Designing a minibinder against an Emticicia PqqD family protein

The target was a PqqD family protein from Emticicia.

Target sequence: MVFYYIRAIFADLKQYIFTVQTSTFTIENLQTKVNRNDEAFMVSGLGDEAVMMNLATGDFLGLNPVAADIWELTAQQVTIEYLIEQLLEKYDIDAEVCTTETLAYLQEMQKENMLIIAG

Starting binder sequence: DLSPEELERKIDKLMKVIKRRFKDAGVEVSEENLERLRRKLTKFFKKHPKNAEKKMAIVVELIDNLIEQIKRKLKDADDDD

Modelled complex:
């Protein structure tokens, strides 16, 4: 019996020093590239939604359909512009609204350590 | 729409299933860690009450995957060369 692995899953989150990204999710940075942080999460789909477990904290997270789409689209490194284009094709909404909402989703997902920003 | 009592009952049932999965796999989990898990699941289902039963099944699936990862890491540690 190895308590270390059980404890690691439910361990208190240590002081999380998050590398401040040199870019932010803004309309001026749509060429910024991002991919999902696969190794930090276990994920299972439920229809167009998903349920995730954060392996570092033990927290469970729910992804609504838009966040789940972003999670799928970021399986490979892509630009924010590409994400917006794909979401515009799927959702019948105004382009400015889609841009604003996509940027907000990306900021929330980064707060949860779900994204890696490459450039 | 779940009342607080209905949610607590569903969480009790879910925790029994999870505890059984750890036991059947031979993975010991302290009562302290089971209580932490209960609190995290309660927080999650309060925030995401829609489709709770289906989401509880997914939670069990994720726990099973976690158990398999734990067993693999224990086996790797024993096979340390």
């Amino acid at each position: 019996m190895v308590f270390y692995y059980i404890r690691a899953i439910f361990a208190d989150l240590k002081q999380y020093i998050f590398t401040v990204q040199t870019s932010t999710f803004t309309i001026e940075n749509l060429q910024t590239k991002v991919n999902r942080n696969d190794e930090a999460f276990m994920v299972s789909g439920l229809g167009d939604e998903a349920v995730m477990m954060n392996l570092a904290t033990g927290d469970f997270l729910g992804l609504n359909p838009v966040a789940a789409d972003i999670w799928e689209l970021t399986a490979q490194q892509v630009t924010i512009e590409y994400l917006i284009e794909q979401l515009l094709e799927k959702y019948d909404i105004d382009a400015e609204v889609c841009t604003t909402e996509t940027l907000a989703y990306l900021q929330e997902m980064q707060k949860e350590n779900m994204l890696i920003i490459a450039g | 729409d779940l009342s607080p009592e209905e949610l607590e009952r569903k969480i009790d049932k879910l925790m029994k299933v999870i505890k059984r999965r750890f036991k059947d796999a031979g993975v010991e989990v302290s009562e302290e860690n089971l209580e932490r898990l209960r609190r995290k699941l309660t927080k999650f289902f309060k925030k995401h009450p829609k489709n709770a039963e289906k989401k509880m099944a997914i939670v069990v699936e994720l726990i099973d995957n976690l158990i398999e990862q734990i067993k693999r890491k224990l086996k790797d540690a024993d096979d340390d060369d």

Every structure and change in binding described here was predicted by computation, not measured.

In round 1, the binder received p.Glu28Leu, p.Leu37Met, p.Ile58His and p.Leu74Trp. Its predicted affinity decreased relative to the parent, meaning the best design so far, which only an improvement could displace. His58 gained hydrogen bonds to target Ser44 and the Gly45 backbone. However, Met37 only grazed target Phe60, where leucine had rested against both Phe10 and Phe60, and Trp74 lost target Val2. The lost hydrophobic contacts may have outweighed the new bonds.

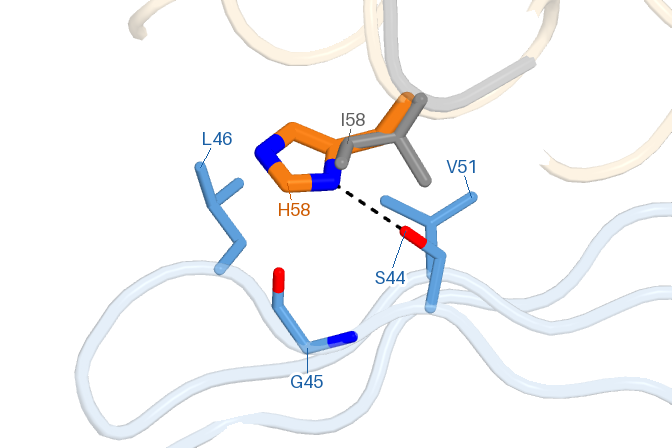
The p.Ile58His replacement beside target Ser44, Gly45, Leu46 and Val51, with the old side chain gray, the new one orange and target residues blue. Only one of the repeated predictions is pictured each time, with dashes for its possible hydrogen bonds; some don't hold up in repeat predictions, and the text doesn't count them.

Round 2 examined p.Val29Leu. Predicted binding was essentially unaffected by it. Neither valine nor leucine made lasting contact with the target from this loop position, which probably explains why the extra bulk mattered little.

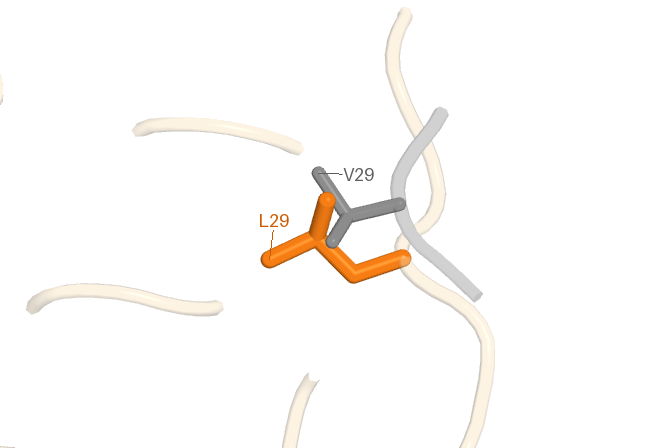
The p.Val29Leu replacement, with the old binder laid onto the new pose.

In round 3, the p.Glu28Trp variant's computed affinity seemed about the same as the parent's. The loop glutamate had no stable partner, whereas tryptophan reached target Phe3, and binder Phe22 met target Ile6. These extra contacts brought no clear benefit, and the replacement was not kept.

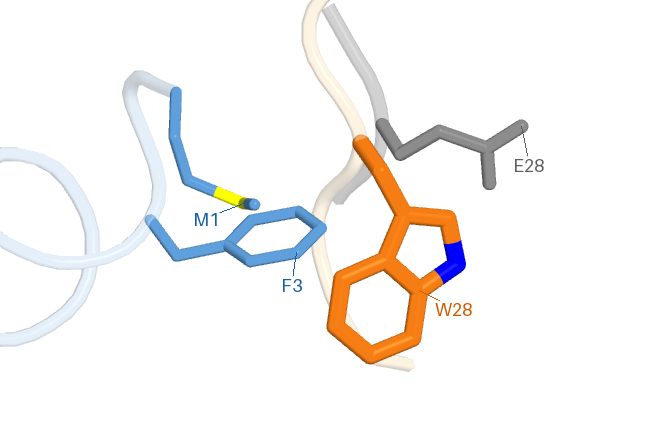
The p.Glu28Trp replacement near target Met1 and Phe3.

In round 4, p.Leu37Phe, p.Phe44Asp and p.Asn65His were predicted to render the binder far less potent at binding, and no reliable bound structure emerged. In the parent, Phe44 on helix 2 lay against target Val51, Phe60, Leu61 and Gly62. Burying a charged aspartate on that oily patch would be costly, although the other replacements could have contributed.

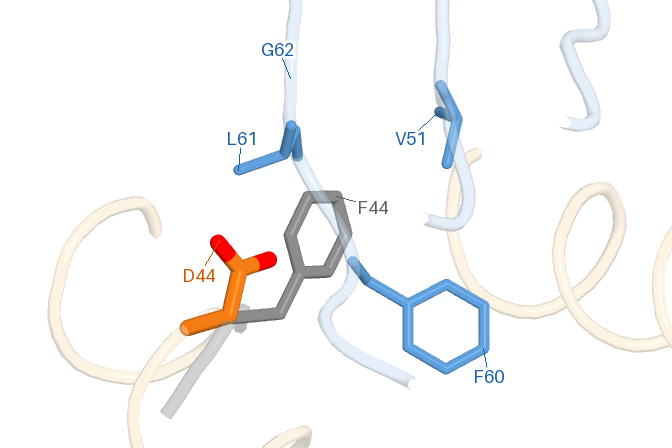
The p.Phe44Asp replacement, laid onto the parent's pose, with target Val51, Phe60, Leu61 and Gly62.

The round 5 replacements, p.Lys40Met, p.Val59Met and p.Leu62Trp, greatly reduced predicted affinity and left the binder's placement uncertain. Leu62 on helix 3 had nestled among target Met42, Val43, Val51, Met53 and Phe60, with binder Val59 also touching Phe60. Enlarging both may have overcrowded the site, while Met40 could not reproduce lysine's salt bridge to target Asp59.

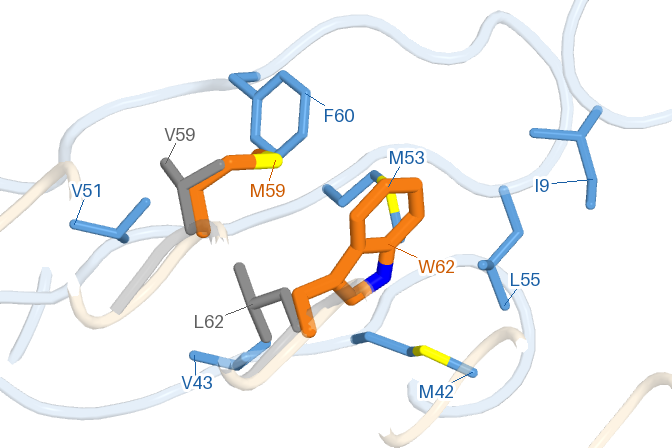
The p.Leu62Trp and p.Val59Met replacements, laid onto the parent's pose, with target residues including Met42, Val51, Met53 and Phe60.

Following p.Leu37His, p.Leu62Ala and p.Gln69Arg in round 6, predicted affinity fell far below the parent's. The complex could not be modelled with confidence. Alanine would leave much of Leu62's space empty, and histidine would put a more polar group against target Phe10 and Phe60, so lost hydrophobic packing was a plausible cause.

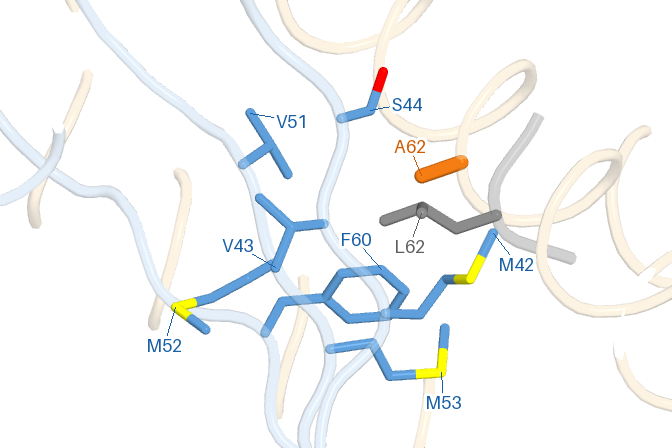
The p.Leu62Ala replacement among target residues including Met42, Val51, Met53 and Phe60.

Round 7 examined p.Asn33Asp, p.Phe44Tyr and p.Leu62Lys. Predicted binding was sharply diminished, with no dependable structure to inspect. A lysine charge in the nonpolar surroundings of binder position 62 was a likely culprit, but its effect could not be separated from those of the helix 2 replacements.

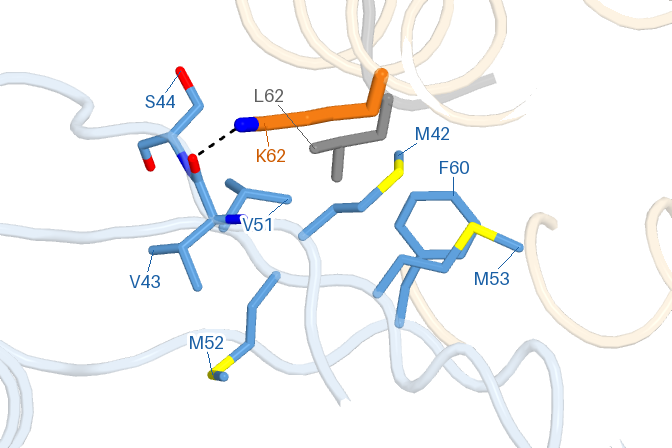
The p.Leu62Lys replacement among target residues including Met42, Val51, Met53 and Phe60.

In round 8, the variant with p.Val27Met, p.Glu28Arg and p.Lys55Arg appeared to have lower computed affinity than the parent. Neither new loop residue held on to the target. On helix 3, Arg55 preserved the salt bridge to target Glu49 but lost lysine's packing against target Leu46 and Val51, suggesting that charge was only part of what lysine supplied.

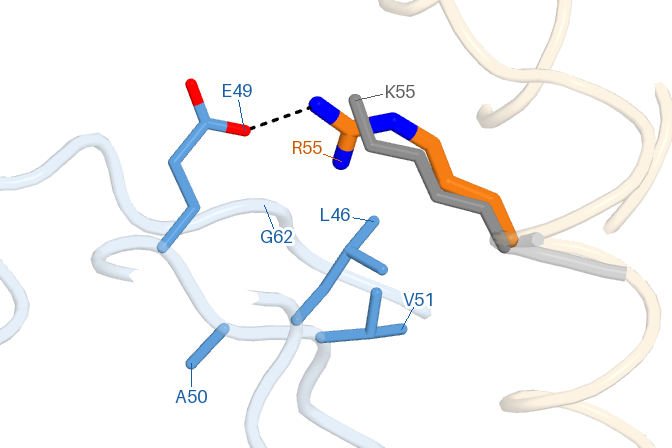
The p.Lys55Arg replacement near target residues including Leu46, Glu49 and Val51.

In round 9, p.Glu28Trp, p.Lys54Glu, p.Lys55Asn and p.Leu66Tyr were predicted to make a much weaker binder, with no trustworthy bound arrangement. The tryptophan had been neutral alone, which pointed toward the helix 3 replacements. Both lysines had leaned on target Leu46, and Asn55 could not form a salt bridge with target Glu49. Tyr66 may also have fitted poorly where leucine had met target Ile9 and Met53.

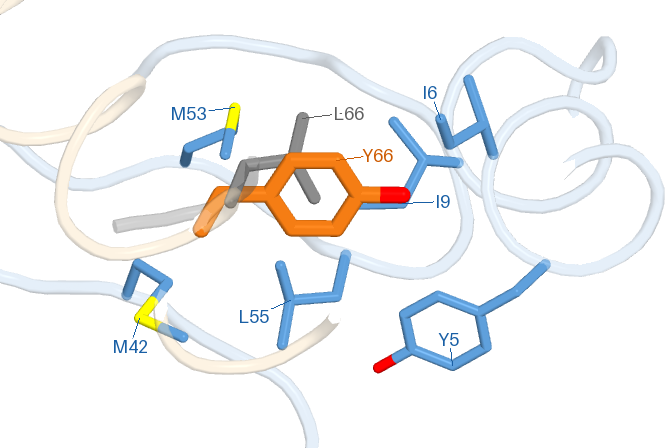
The p.Leu66Tyr replacement near target residues including Tyr5, Ile9, Met42 and Met53.

The p.Asn33Val replacement in round 10 enhanced predicted affinity, and this variant became the parent. The contacts did not explain the gain: asparagine had touched target Phe10, while valine had no consistent partner. An effect on helix 2 itself was possible but unproven.

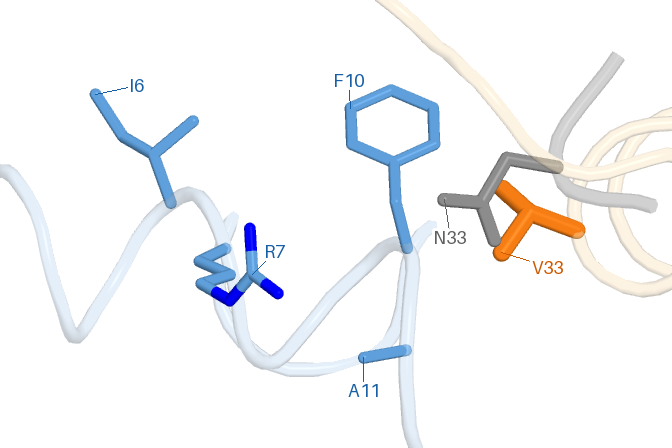
The p.Asn33Val replacement near target Ile6, Arg7, Phe10 and Ala11.

Following p.Glu28Pro, p.His48Asn and p.Gln69Leu in round 11, predicted affinity increased over the parent's, and all three were carried forward. Leu69 on helix 3 kept glutamine's contact with target Met42, perhaps offering a better match for that greasy side chain. In the loops, Pro28 brushed target Ile6, and Asn48 touched target Gly62 more lightly than histidine had. Proline might have stiffened its loop, but no single replacement could be credited.

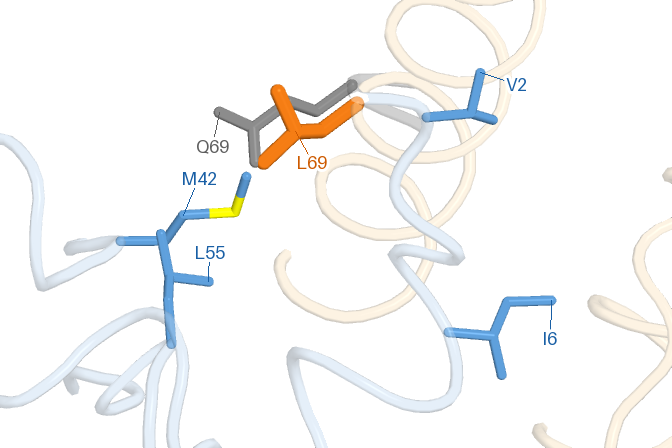
The p.Gln69Leu replacement near target Val2, Ile6, Met42 and Leu55.

Round 12 examined p.Leu41Ala on helix 2. Predicted binding was largely unaffected, so the parent stayed. Alanine scarcely reached target Phe60, which leucine had pressed against, but neighboring binder Lys40 gained contact with that ring and may have compensated.

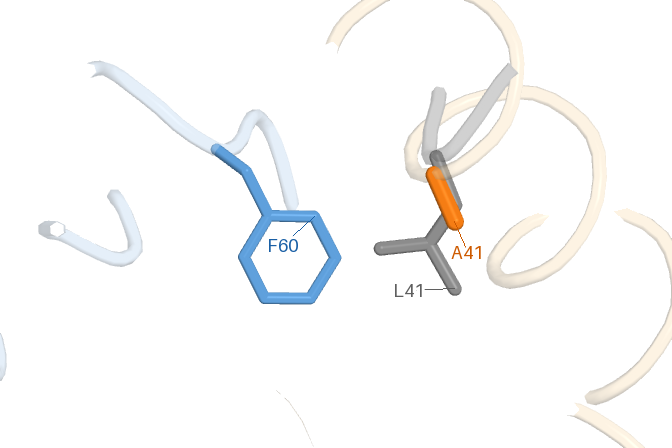
The p.Leu41Ala replacement beside target Phe60.

In round 13, the variant with p.Arg36Glu, p.Leu62Phe, p.Asp76Glu and p.Asp81Gln showed higher computed affinity than the parent and took its place. Phe62 retained leucine's contacts with target Met42, Val43, Val51, Met52, Met53 and Phe60, and also reached target Ser44. The other new residues made no persistent contact. A flat ring filling the site more fully was an appealing explanation, though it was never tested alone. The gain came despite some losses, including binder Glu61's hydrogen bond to target Ser44 and binder Leu69's contact with target Met42.

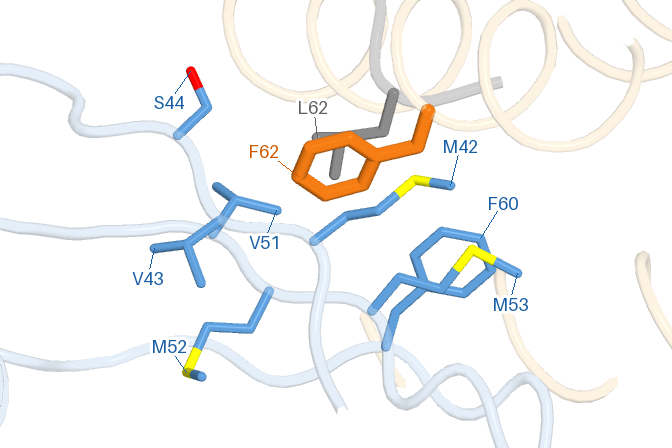
The p.Leu62Phe replacement among target residues including Met42, Ser44, Val51, Met53 and Phe60.

In round 14, p.Asn51Ile was predicted to render the binder far less potent at binding than the parent. The loop isoleucine settled against target Leu46, which asparagine had only skimmed. Meanwhile, binder Lys54 lost its own contact with Leu46, Lys55 lost its salt bridge to target Glu49, and Leu37 left target Phe60. The new contact apparently came at the expense of more valuable ones.

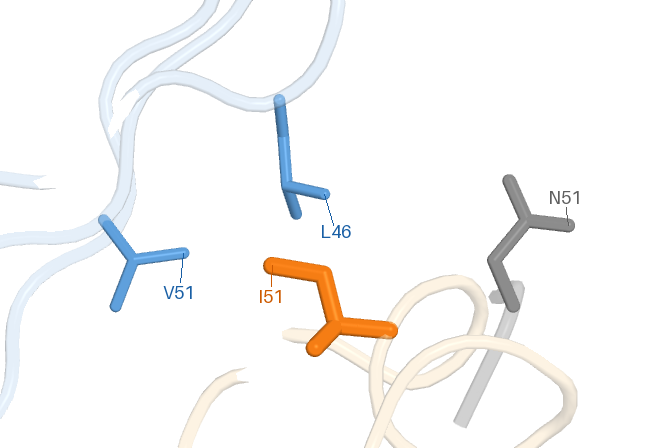
The p.Asn51Ile replacement near target Leu46 and Val51, with the old binder laid onto the new pose.

The round 15 replacements, p.Phe44Glu, p.Lys54Val and p.Leu74Thr, greatly reduced predicted affinity, and no convincing complex was found. As in round 4, an acid replaced the ring that had covered target Val51, Phe60 and Leu61, probably a poor trade. Shortening Lys54 and Leu74 may also have cost contacts, the former with target Leu46 and the latter with target Val2 and Tyr5.

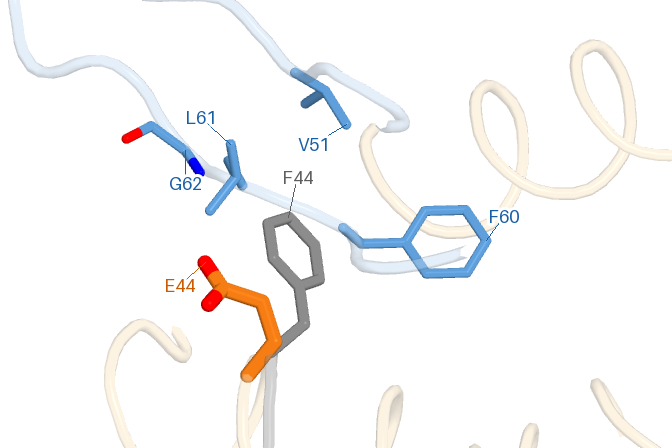
The p.Phe44Glu replacement, laid onto the parent's pose, with target Val51, Phe60, Leu61 and Gly62.

Following p.Lys55Glu in round 16, predicted affinity decreased steeply from the parent's. The salt bridge to target Glu49 disappeared, and contact with target Leu46 and Val51 became marginal. This lone replacement isolated the position's importance: reversing the charge probably turned attraction into repulsion, while the shorter side chain offered less surface for packing.

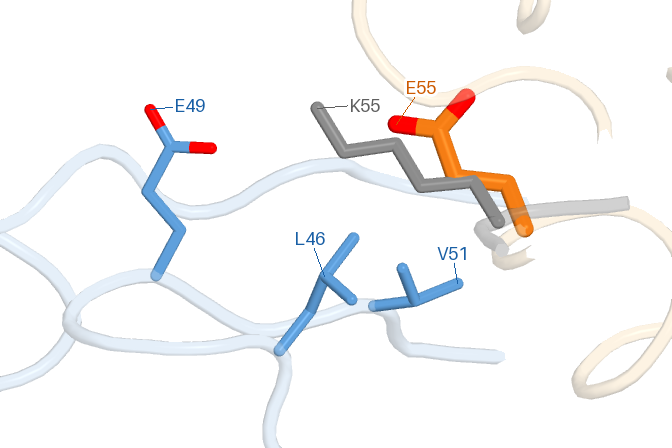
The p.Lys55Glu replacement beside target Leu46, Glu49 and Val51.

Round 17 examined p.Val27Tyr, p.Val33Leu and p.Lys40Tyr. Predicted binding was greatly diminished, even though Tyr27 reached target Val2 and Leu33 met target Phe3 and Ile6. Tyr40 lay against target Gly58 and Asp59 but lacked lysine's salt bridge to Asp59 and its hydrogen bond to the target's Thr57 backbone. Those losses may have mattered, although binder Lys43 formed a substitute bridge.

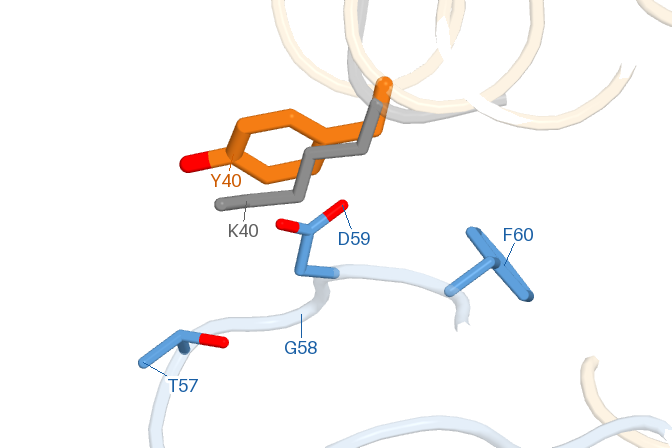
The p.Lys40Tyr replacement beside target Thr57, Gly58, Asp59 and Phe60.

In round 18, the variant with p.Pro28Tyr, p.Lys55Tyr and p.Asn65Arg seemed far below the parent in computed affinity. Tyr55 still covered target Leu46 and Val51 but made no salt bridge with Glu49, the reverse of arginine in round 8. That suggested position 55 needed both charge and packing. The comparison was imperfect, since Tyr28 also lost target Val2 and Arg65 added a hydrogen bond to the target's Val43 backbone.

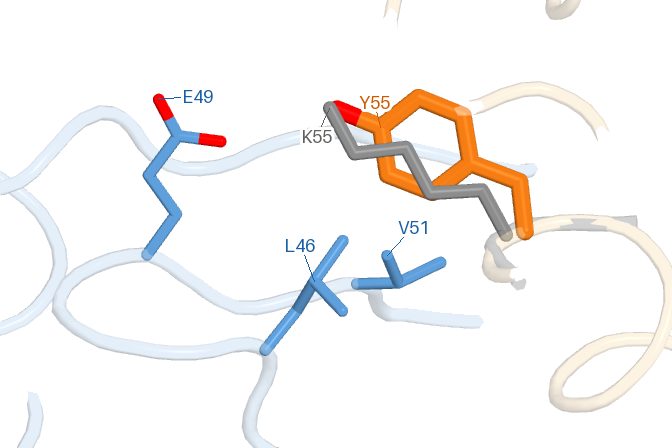
The p.Lys55Tyr replacement beside target Leu46, Glu49 and Val51.

In round 19, p.Lys40Thr was predicted to leave the binder less potent at binding than the parent. Threonine touched target Asp59 and Phe60, but the salt bridge to Asp59 and the hydrogen bond to the target's Thr57 backbone were gone. Lysine's reach and positive charge therefore appeared useful at this helix 2 position.

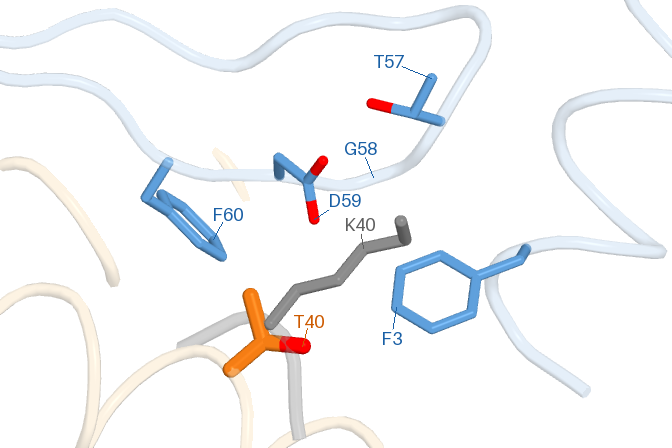
The p.Lys40Thr replacement near target Phe3, Thr57, Gly58, Asp59 and Phe60.

The best design overall came from round 13. It carried p.Glu28Pro, p.Asn33Val, p.Arg36Glu, p.His48Asn, p.Leu62Phe, p.Gln69Leu, p.Asp76Glu and p.Asp81Gln. It was predicted to bind far better than the starting design, with a confidently modelled interface.

Final binder sequence: DLSPEELERKIDKLMKVIKRRFKDAGVPVSEEVLEELRRKLTKFFKKNPKNAEKKMAIVVEFIDNLIELIKRKLKEADDDQ

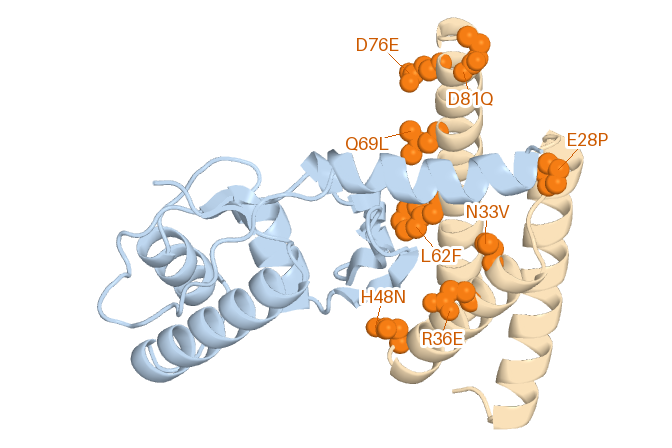
The whole final complex, with the target pale blue, the binder pale orange and side chains that differ from the start as orange spheres.

The predictions favored a binder that covered the target's hydrophobic strand residues, particularly Met42, Val51, Met53 and Phe60. Binder Phe44 and Phe62 carried much of that contact, supported by Leu37, Ile58 and Val59, while position 41 tolerated alanine. Leucine or phenylalanine suited position 62. Variants with alanine, lysine or tryptophan there, or an acid at position 44, fared much worse, though always alongside other replacements. The binder's loop around Pro28 and its helix 3 residues Ile70, Lys73 and Leu74 met the target's N-terminal helix, where adding bulky contacts brought no evident reward.

Around that hydrophobic center, the predictions favored lysines facing the target's acids: Lys40 to reach target Asp59 and the Thr57 backbone, and Lys55 to pair with target Glu49 while lying across Leu46 and Val51. They argued against removing or reversing those charges, against isoleucine at binder position 51, and against gaining contacts at the rim at the expense of these lysine interactions.